# A nanobody against the nucleoid-associated protein E4H34_05265

The starting design was a nanobody (VHH) modelled against the nucleoid-associated protein E4H34_05265 from Alphaproteobacteria. All structures and binding effects described here came from computation, not experiment. Residues are numbered sequentially along each chain, not by an antibody scheme.

Target sequence: MREILEQAKQMQQKAADMQRAMADVEVEGAAGGGMVRAVLSGNGVLKRVIIDPSLMKESEREILEDLVVAAHGDAKAKLERRMADEMKELAGKFGLPPGLGI

Starting design: QVQLVESGGGLVQVGGSLRLSCVVSGSISNLNIIGWYRQAPGKRREMVADIFRGDRTLYAGSVKGRFTISRDNAKKTSYLQMNNVKPEDTGVYYCRLYYGLSYWGQGTQVTVSS

The two are predicted to dock like this:
Amino acid sequence: MREILEQAKQMQQKAADMQRAMADVEVEGAAGGGMVRAVLSGNGVLKRVIIDPSLMKESEREILEDLVVAAHGDAKAKLERRMADEMKELAGKFGLPPGLGI
Amino acid sequence: QVQLVESGGGLVQVGGSLRLSCVVSGSISNLNIIGWYRQAPGKRREMVADIFRGDRTLYAGSVKGRFTISRDNAKKTSYLQMNNVKPEDTGVYYCRLYYGLSYWGQGTQVTVSS
């Protein structure tokens, strides 16, 4: 009983440390064959948007807007996968089944 | 939960035509931004075509004039009409939906033979 509680505390501490470290991680999403890229921090903050100059025309405005949304969604999906993988690895180190799929 | 399923792939002769379909299911209300990507063995997945709000489209240079992307919002389906296919069009074709997150299908194989 005591060992289980201490292990849970250690896992909680490690998860908190990981969450803090994620602020320094960057994930890049892309859309339109790379014409728009969006970079998110591990905490989900949008850090940068990189836009191909060919989209910098009035006639391309609506496509640019949609590609920014799409690139952001791509980055967010990658971040969510990264977070799930990190949580699965952490659970494995504390003896939890890998199939928990956090 | 959002799920994308491609179909319509197969063997096609050089210069021939093939129509791919991508059916989207789950809690979505639109296909405002949906596209097609492809991947040949040993190569990176590359964009083929995207369709946006207002039916605006973007094509890879290698397929422009030969491929046409479309969608039917009522059927939650996107289509890729492939005409005048070439050997370099061989690969696994994936649809990709941008709906808050980016969602991918499982892929359908297209093989162009002489």

The nanobody lay along an acid-rich helical stretch of the target and a neighbouring strand and loop. In the binder's CDR2, F52 rested on target I63, D66 and L67, while R53 and R56 formed salt bridges with D66 and E62. I33 of CDR1 also touched D66, and framework M47 covered the target's loop at G32 and G33. In CDR3, R96 engaged target A30 and D74, Y98 lay on A31 and A70, L101 reached K76, A77 and E80, and S102 met G73 and D74.

Each variant below carried one substitution in the binder, made in the best design so far and compared with it.

## CDR3 at the middle of the helix

Y98->M replaced the CDR3 tyrosine that spanned target A31 and A70. Computed binding was essentially unchanged, so tyrosine stayed. Methionine touched only A70, while binder R56 traded its salt bridge with E62 for a hydrogen bond to the S59 backbone. The aromatic ring seemed dispensable, but a flexible chain offered no advantage.

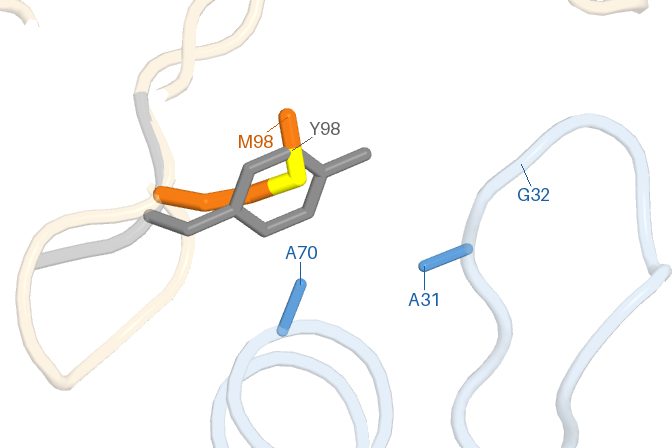
Y98->M near target A31, G32 and A70, with the old side chain in gray, the new one in orange and target residues in blue. These views use one predicted model apiece and draw its polar contacts as dashes; the discussion ignores those that don't recur across predictions.

S102->A removed the hydroxyl from a serine that touched target D74 and made a backbone-to-backbone hydrogen bond with G73. The variant ranked higher and became the best design so far. Alanine kept both interactions. Elsewhere, binder I33 reached V69, and R53 added a salt bridge with E65 and settled against D66, although R96 lost its bond to A30 and Y98 left A31. A methyl group may be easier than a hydroxyl to bury here, but the gain could also reflect this wider shift.

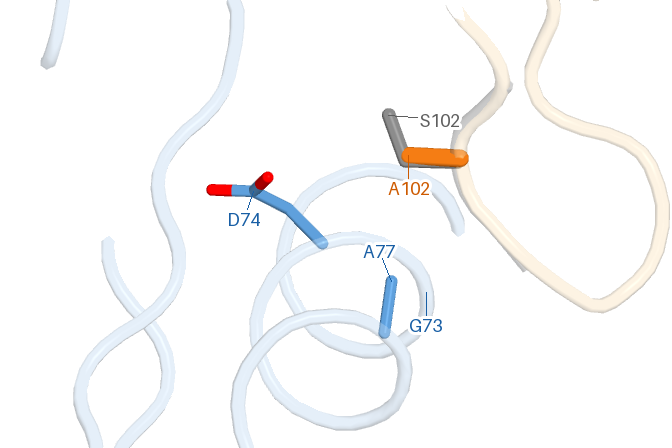
S102->A beside target G73, D74 and A77.

## CDR1 and CDR2 around D66

F52->L exchanged the CDR2 ring lying on target I63, D66 and L67 for an aliphatic side chain. The two designs ranked about equally, and phenylalanine was retained. Leucine reached the same residues, suggesting that this patch needed hydrophobic coverage more than aromaticity.

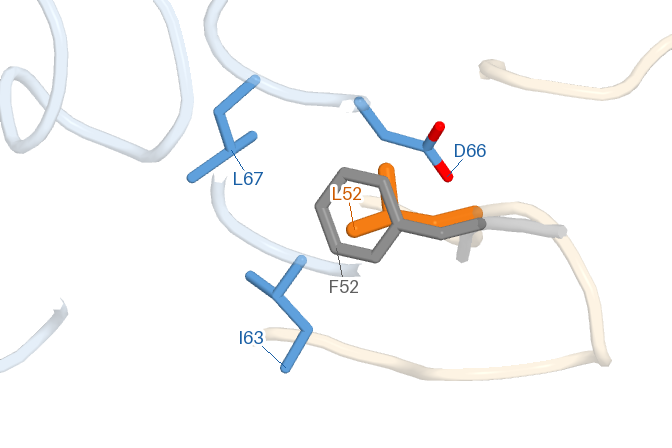
F52->L with target I63, D66 and L67.

In CDR1, I33->S put a small polar residue in place of the isoleucine touching target D66 and V69. Predicted binding was weaker, and the substitution was dropped. The variant could not be placed reliably on the target, so its contacts were unknown. Serine probably supplied too little nonpolar surface to cover V69.

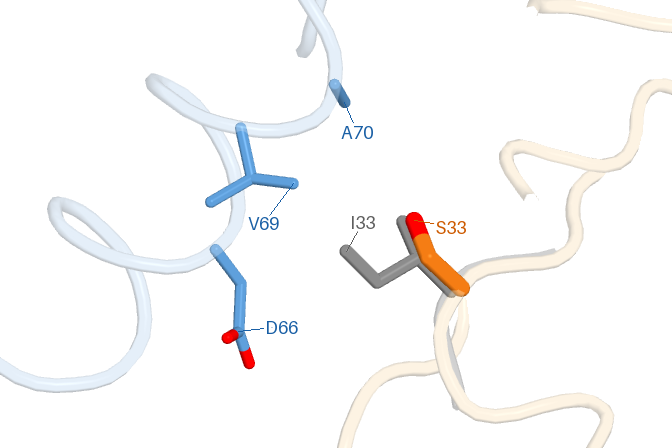
I33->S near target D66, V69 and A70.

F52->V shortened the side chain over target I63, D66 and L67. This variant ranked lower and was set aside. Its binding mode was uncertain, but valine, being shorter than leucine and branched closer to the backbone, plausibly could not span the patch.

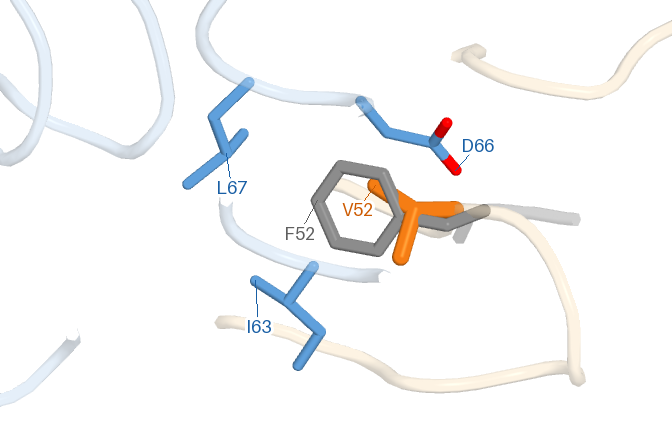
F52->V with target I63, D66 and L67.

## The surface between helix and strand

Y98->I changed the CDR3 tyrosine, which by then touched only target A70. Computed binding went up sharply, making this the best design so far. Isoleucine lay against both V69 and A70, and binder R96 recovered its hydrogen bond to the A30 backbone. Since methionine had brought no gain, hydrophobicity alone was an unlikely explanation. A compact side chain branched at the beta carbon probably fitted this shallow surface better, and may have steadied the loop.

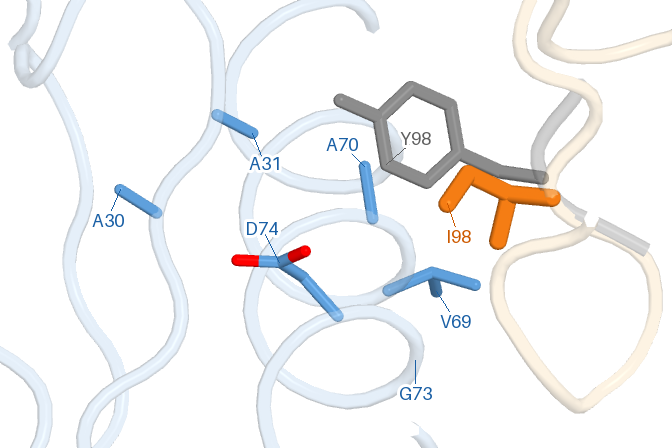
Y98->I among target A30, A31, V69, A70, G73 and D74.

I98->V trimmed a carbon from that isoleucine on target V69 and A70. The ranking hardly moved, and isoleucine remained. Valine preserved the same contacts, supporting the idea that the shared beta branch mattered more than length.

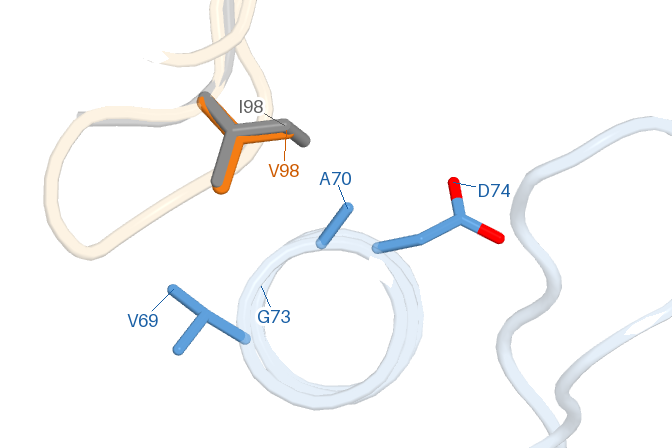
I98->V beside target V69, A70, G73 and D74.

D50->Y introduced a ring at a CDR2 position where aspartate only grazed target G32. Predicted binding was much weaker, so aspartate was kept. Tyrosine pressed against G32 and binder R96 leaned on D74, but binder L58 lost contact with I63. The ring may have crowded the target's loop and disturbed nearby packing. A residue with little contact does not necessarily have room to grow.

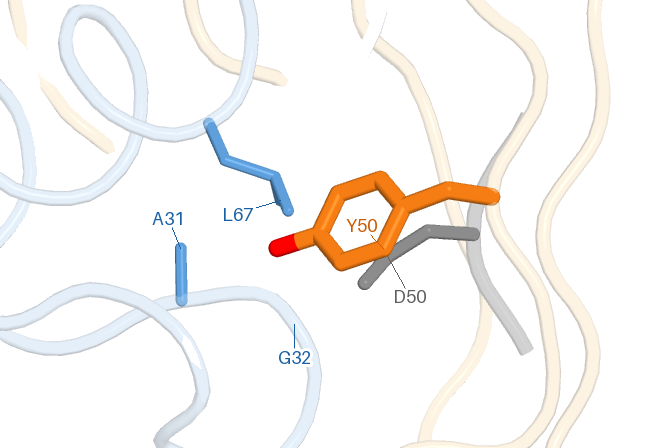
D50->Y near target A31, G32 and L67.

## Positions 33 and 96, facing the aspartates

I33->Q placed an amide where isoleucine met target D66 and V69. Computed binding went down, and the variant was not kept. Glutamine still touched D66 and hydrogen-bonded to its backbone, but it no longer reached V69. The new bond apparently did not repay the lost hydrophobic contact.

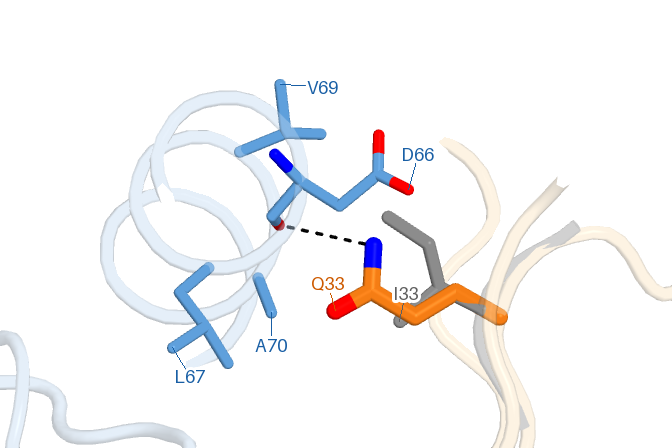
I33->Q with target D66, L67, V69 and A70.

R96->P replaced the CDR3 arginine that linked the target's strand and helix, through a hydrogen bond to the A30 backbone and a salt bridge with D74. The variant ranked far lower and was discarded. No dependable bound arrangement emerged. Proline can make neither interaction and may also have distorted the base of CDR3, so the cost could not be assigned to charge alone.

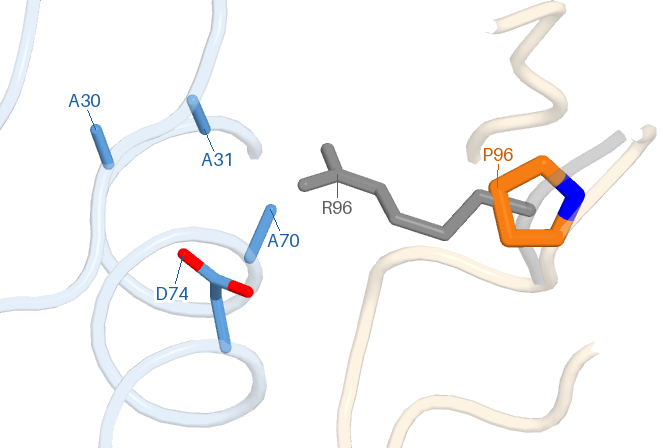
R96->P near target A30, A31, A70 and D74.

I33->R brought a positive charge to the position touching target D66 and V69. Predicted binding weakened greatly, and isoleucine stayed. The model left the variant's placement unresolved. Despite the acidic residues nearby, arginine was probably too long and polar for a spot suited to a compact hydrophobic group.

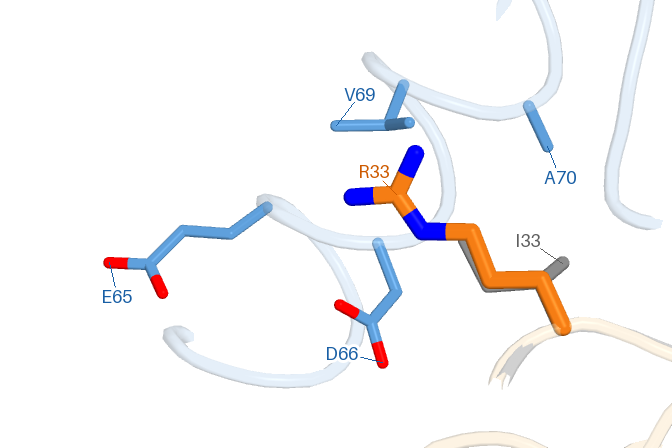
I33->R, laid onto the earlier design's pose, with target E65, D66, V69 and A70.

## Along the helix from D66 to E80

A102->S restored the original serine where alanine's backbone bonded to target G73. It ranked lower, so alanine was retained. Serine kept that bond and added a contact with D74, so the contacts did not explain the decline. The result did agree with the earlier preference for alanine, now with I98 present.

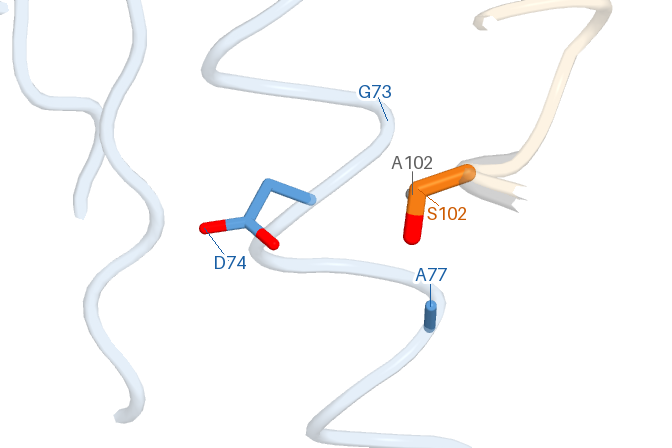
A102->S beside target G73, D74 and A77.

I33->F enlarged the hydrophobic side chain on target D66 and V69. Computed binding fell steeply, and the substitution was rejected. Phenylalanine kept both contacts, and binder I98 and L101 picked up G73 and A77. However, binder R53 lost its salt bridge with E65, along with its backbone hydrogen bond and packing at D66. The ring's bulk probably displaced R53, suggesting that size mattered at position 33 as well as hydrophobicity.

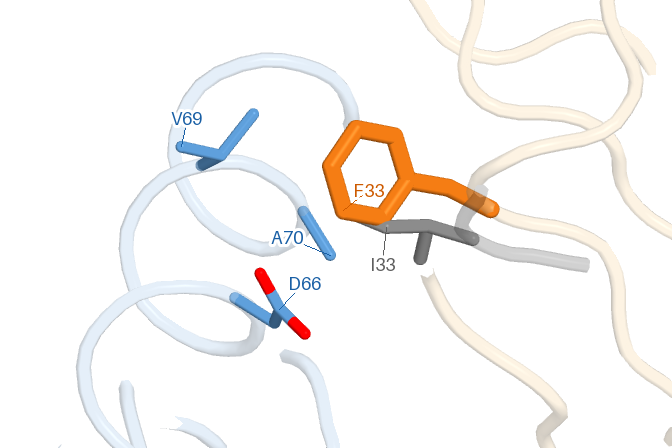
I33->F with target D66, V69 and A70.

L101->T put a smaller, hydroxyl-bearing residue where the CDR3 leucine lay against target K76 and E80. Predicted binding was stronger, and this became the best design so far. Threonine stayed against K76 and formed hydrogen bonds with E80 and the A77 backbone, while binder I98 extended its contact to G73. This charged end of the site likely suited a residue that could both pack and hydrogen-bond.

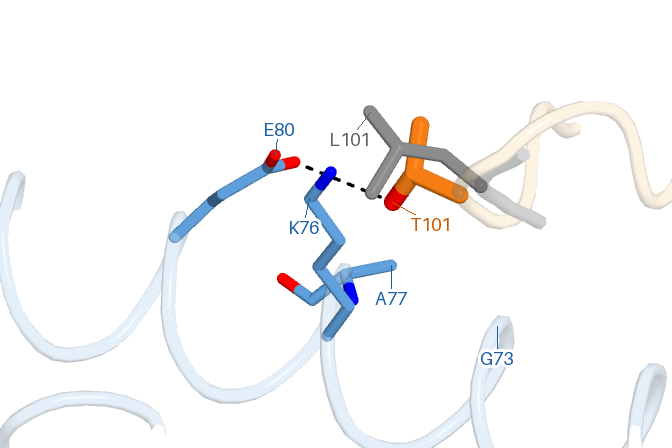
L101->T among target G73, K76, A77 and E80.

## CDR2 around E62 and I63

G54->R added a long, basic side chain at a CDR2 position with no consistent target contact. Computed binding stayed about level, and glycine was kept. Arginine lay against target E62 and formed a salt bridge with it. An exposed ion pair competes with water and restricts a flexible side chain, which may have cancelled the benefit.

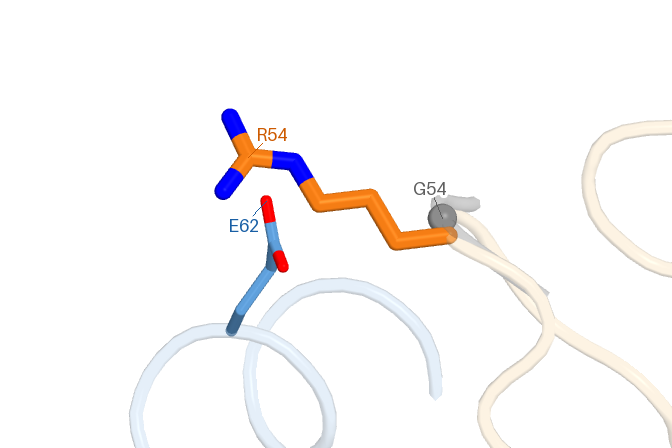
G54->R near target E62.

F52->L was tried again, now with I98 and T101 present, on the ring covering target I63, D66 and L67. There was no clear change in rank, so phenylalanine remained. Leucine again held the same contacts, while binder R56 switched its salt bridge from E60 to E62. These glutamates seemed to be roughly interchangeable partners.

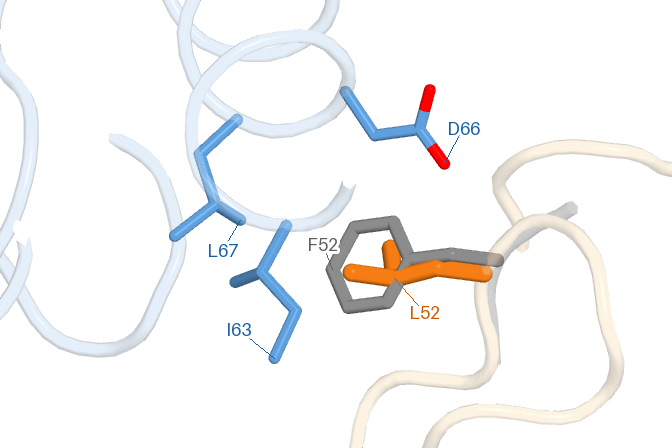
F52->L with target I63, D66 and L67.

F52->I placed leucine's isomer over the same target residues, I63, D66 and L67. Predicted binding was weaker, and the variant was dropped. Isoleucine touched I63 and D66 but missed L67. Taken with valine, this suggested that beta branching, favoured at position 98, put the bulk too near the backbone at position 52.

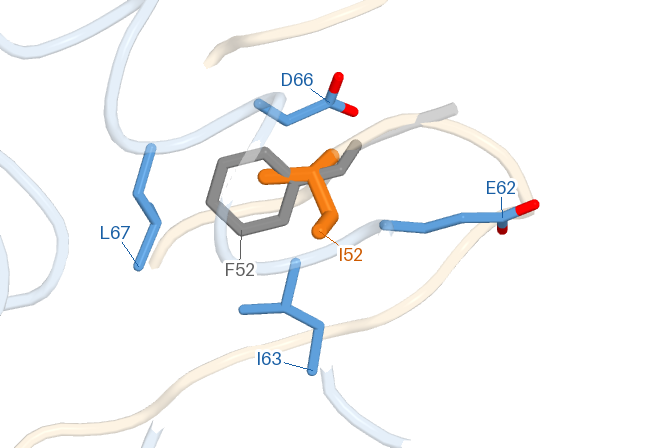
F52->I near target E62, I63, D66 and L67.

L58->Y changed a CDR2 leucine nestled among target M35, I63 and L67. The variant ranked lower, leaving leucine in place. Tyrosine kept I63 and reached G32, but gave up M35 and L67. Binder I33 and R53 gained contacts with A70 and E62, while M47 lost G32 and G33 and R96 lost its bond to A30. The larger ring probably fitted the hydrophobic cluster poorly and pushed the binder off the adjacent loop.

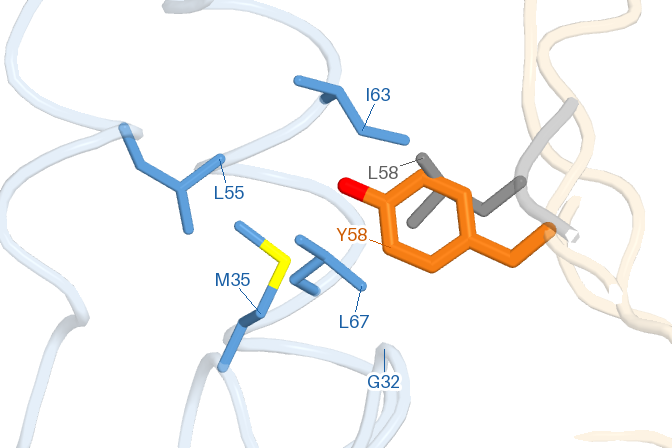
L58->Y among target G32, M35, L55, I63 and L67.

## What this target wants from a binder

The best design overall combined S102->A, Y98->I and L101->T, all in CDR3. It ranked far higher than the starting design, and its interface was predicted with confidence.

Final design: QVQLVESGGGLVQVGGSLRLSCVVSGSISNLNIIGWYRQAPGKRREMVADIFRGDRTLYAGSVKGRFTISRDNAKKTSYLQMNNVKPEDTGVYYCRLIYGTAYWGQGTQVTVSS

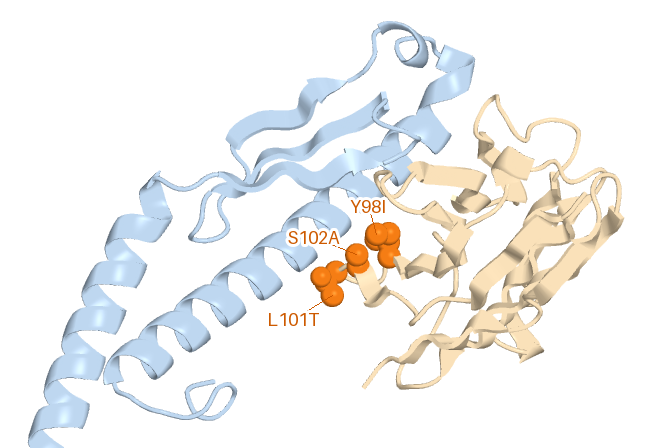
The final complex, with the target in pale blue, the binder in pale orange and the side chains that differ from the start as orange spheres.

The predictions favoured a closely fitted hydrophobic centre. Binder position 98 preferred isoleucine or valine against target V69 and A70, and isoleucine at 33 ranked above every replacement tried. Position 52 needed the reach of phenylalanine or leucine to cover target I63 and L67, with leucine at 58 joining those residues to M35. Binder M47 covered the glycine loop, though it was never varied.

Around this centre, the models favoured well-placed polar interactions: binder R96 linking target A30 and D74, threonine at 101 bonding to A77 and E80, and alanine at 102 with its backbone bonded to G73. Binder R53 and R56, also never varied, paired with the helix's acidic residues.

The predictions argued against polar or bulky residues at 33, tyrosine at 50 or 58, beta branching at 52, proline at 96 and serine at 102. An extra salt bridge from position 54 brought no clear computed gain, so even on this acidic surface, fit appeared to count for more than added charge.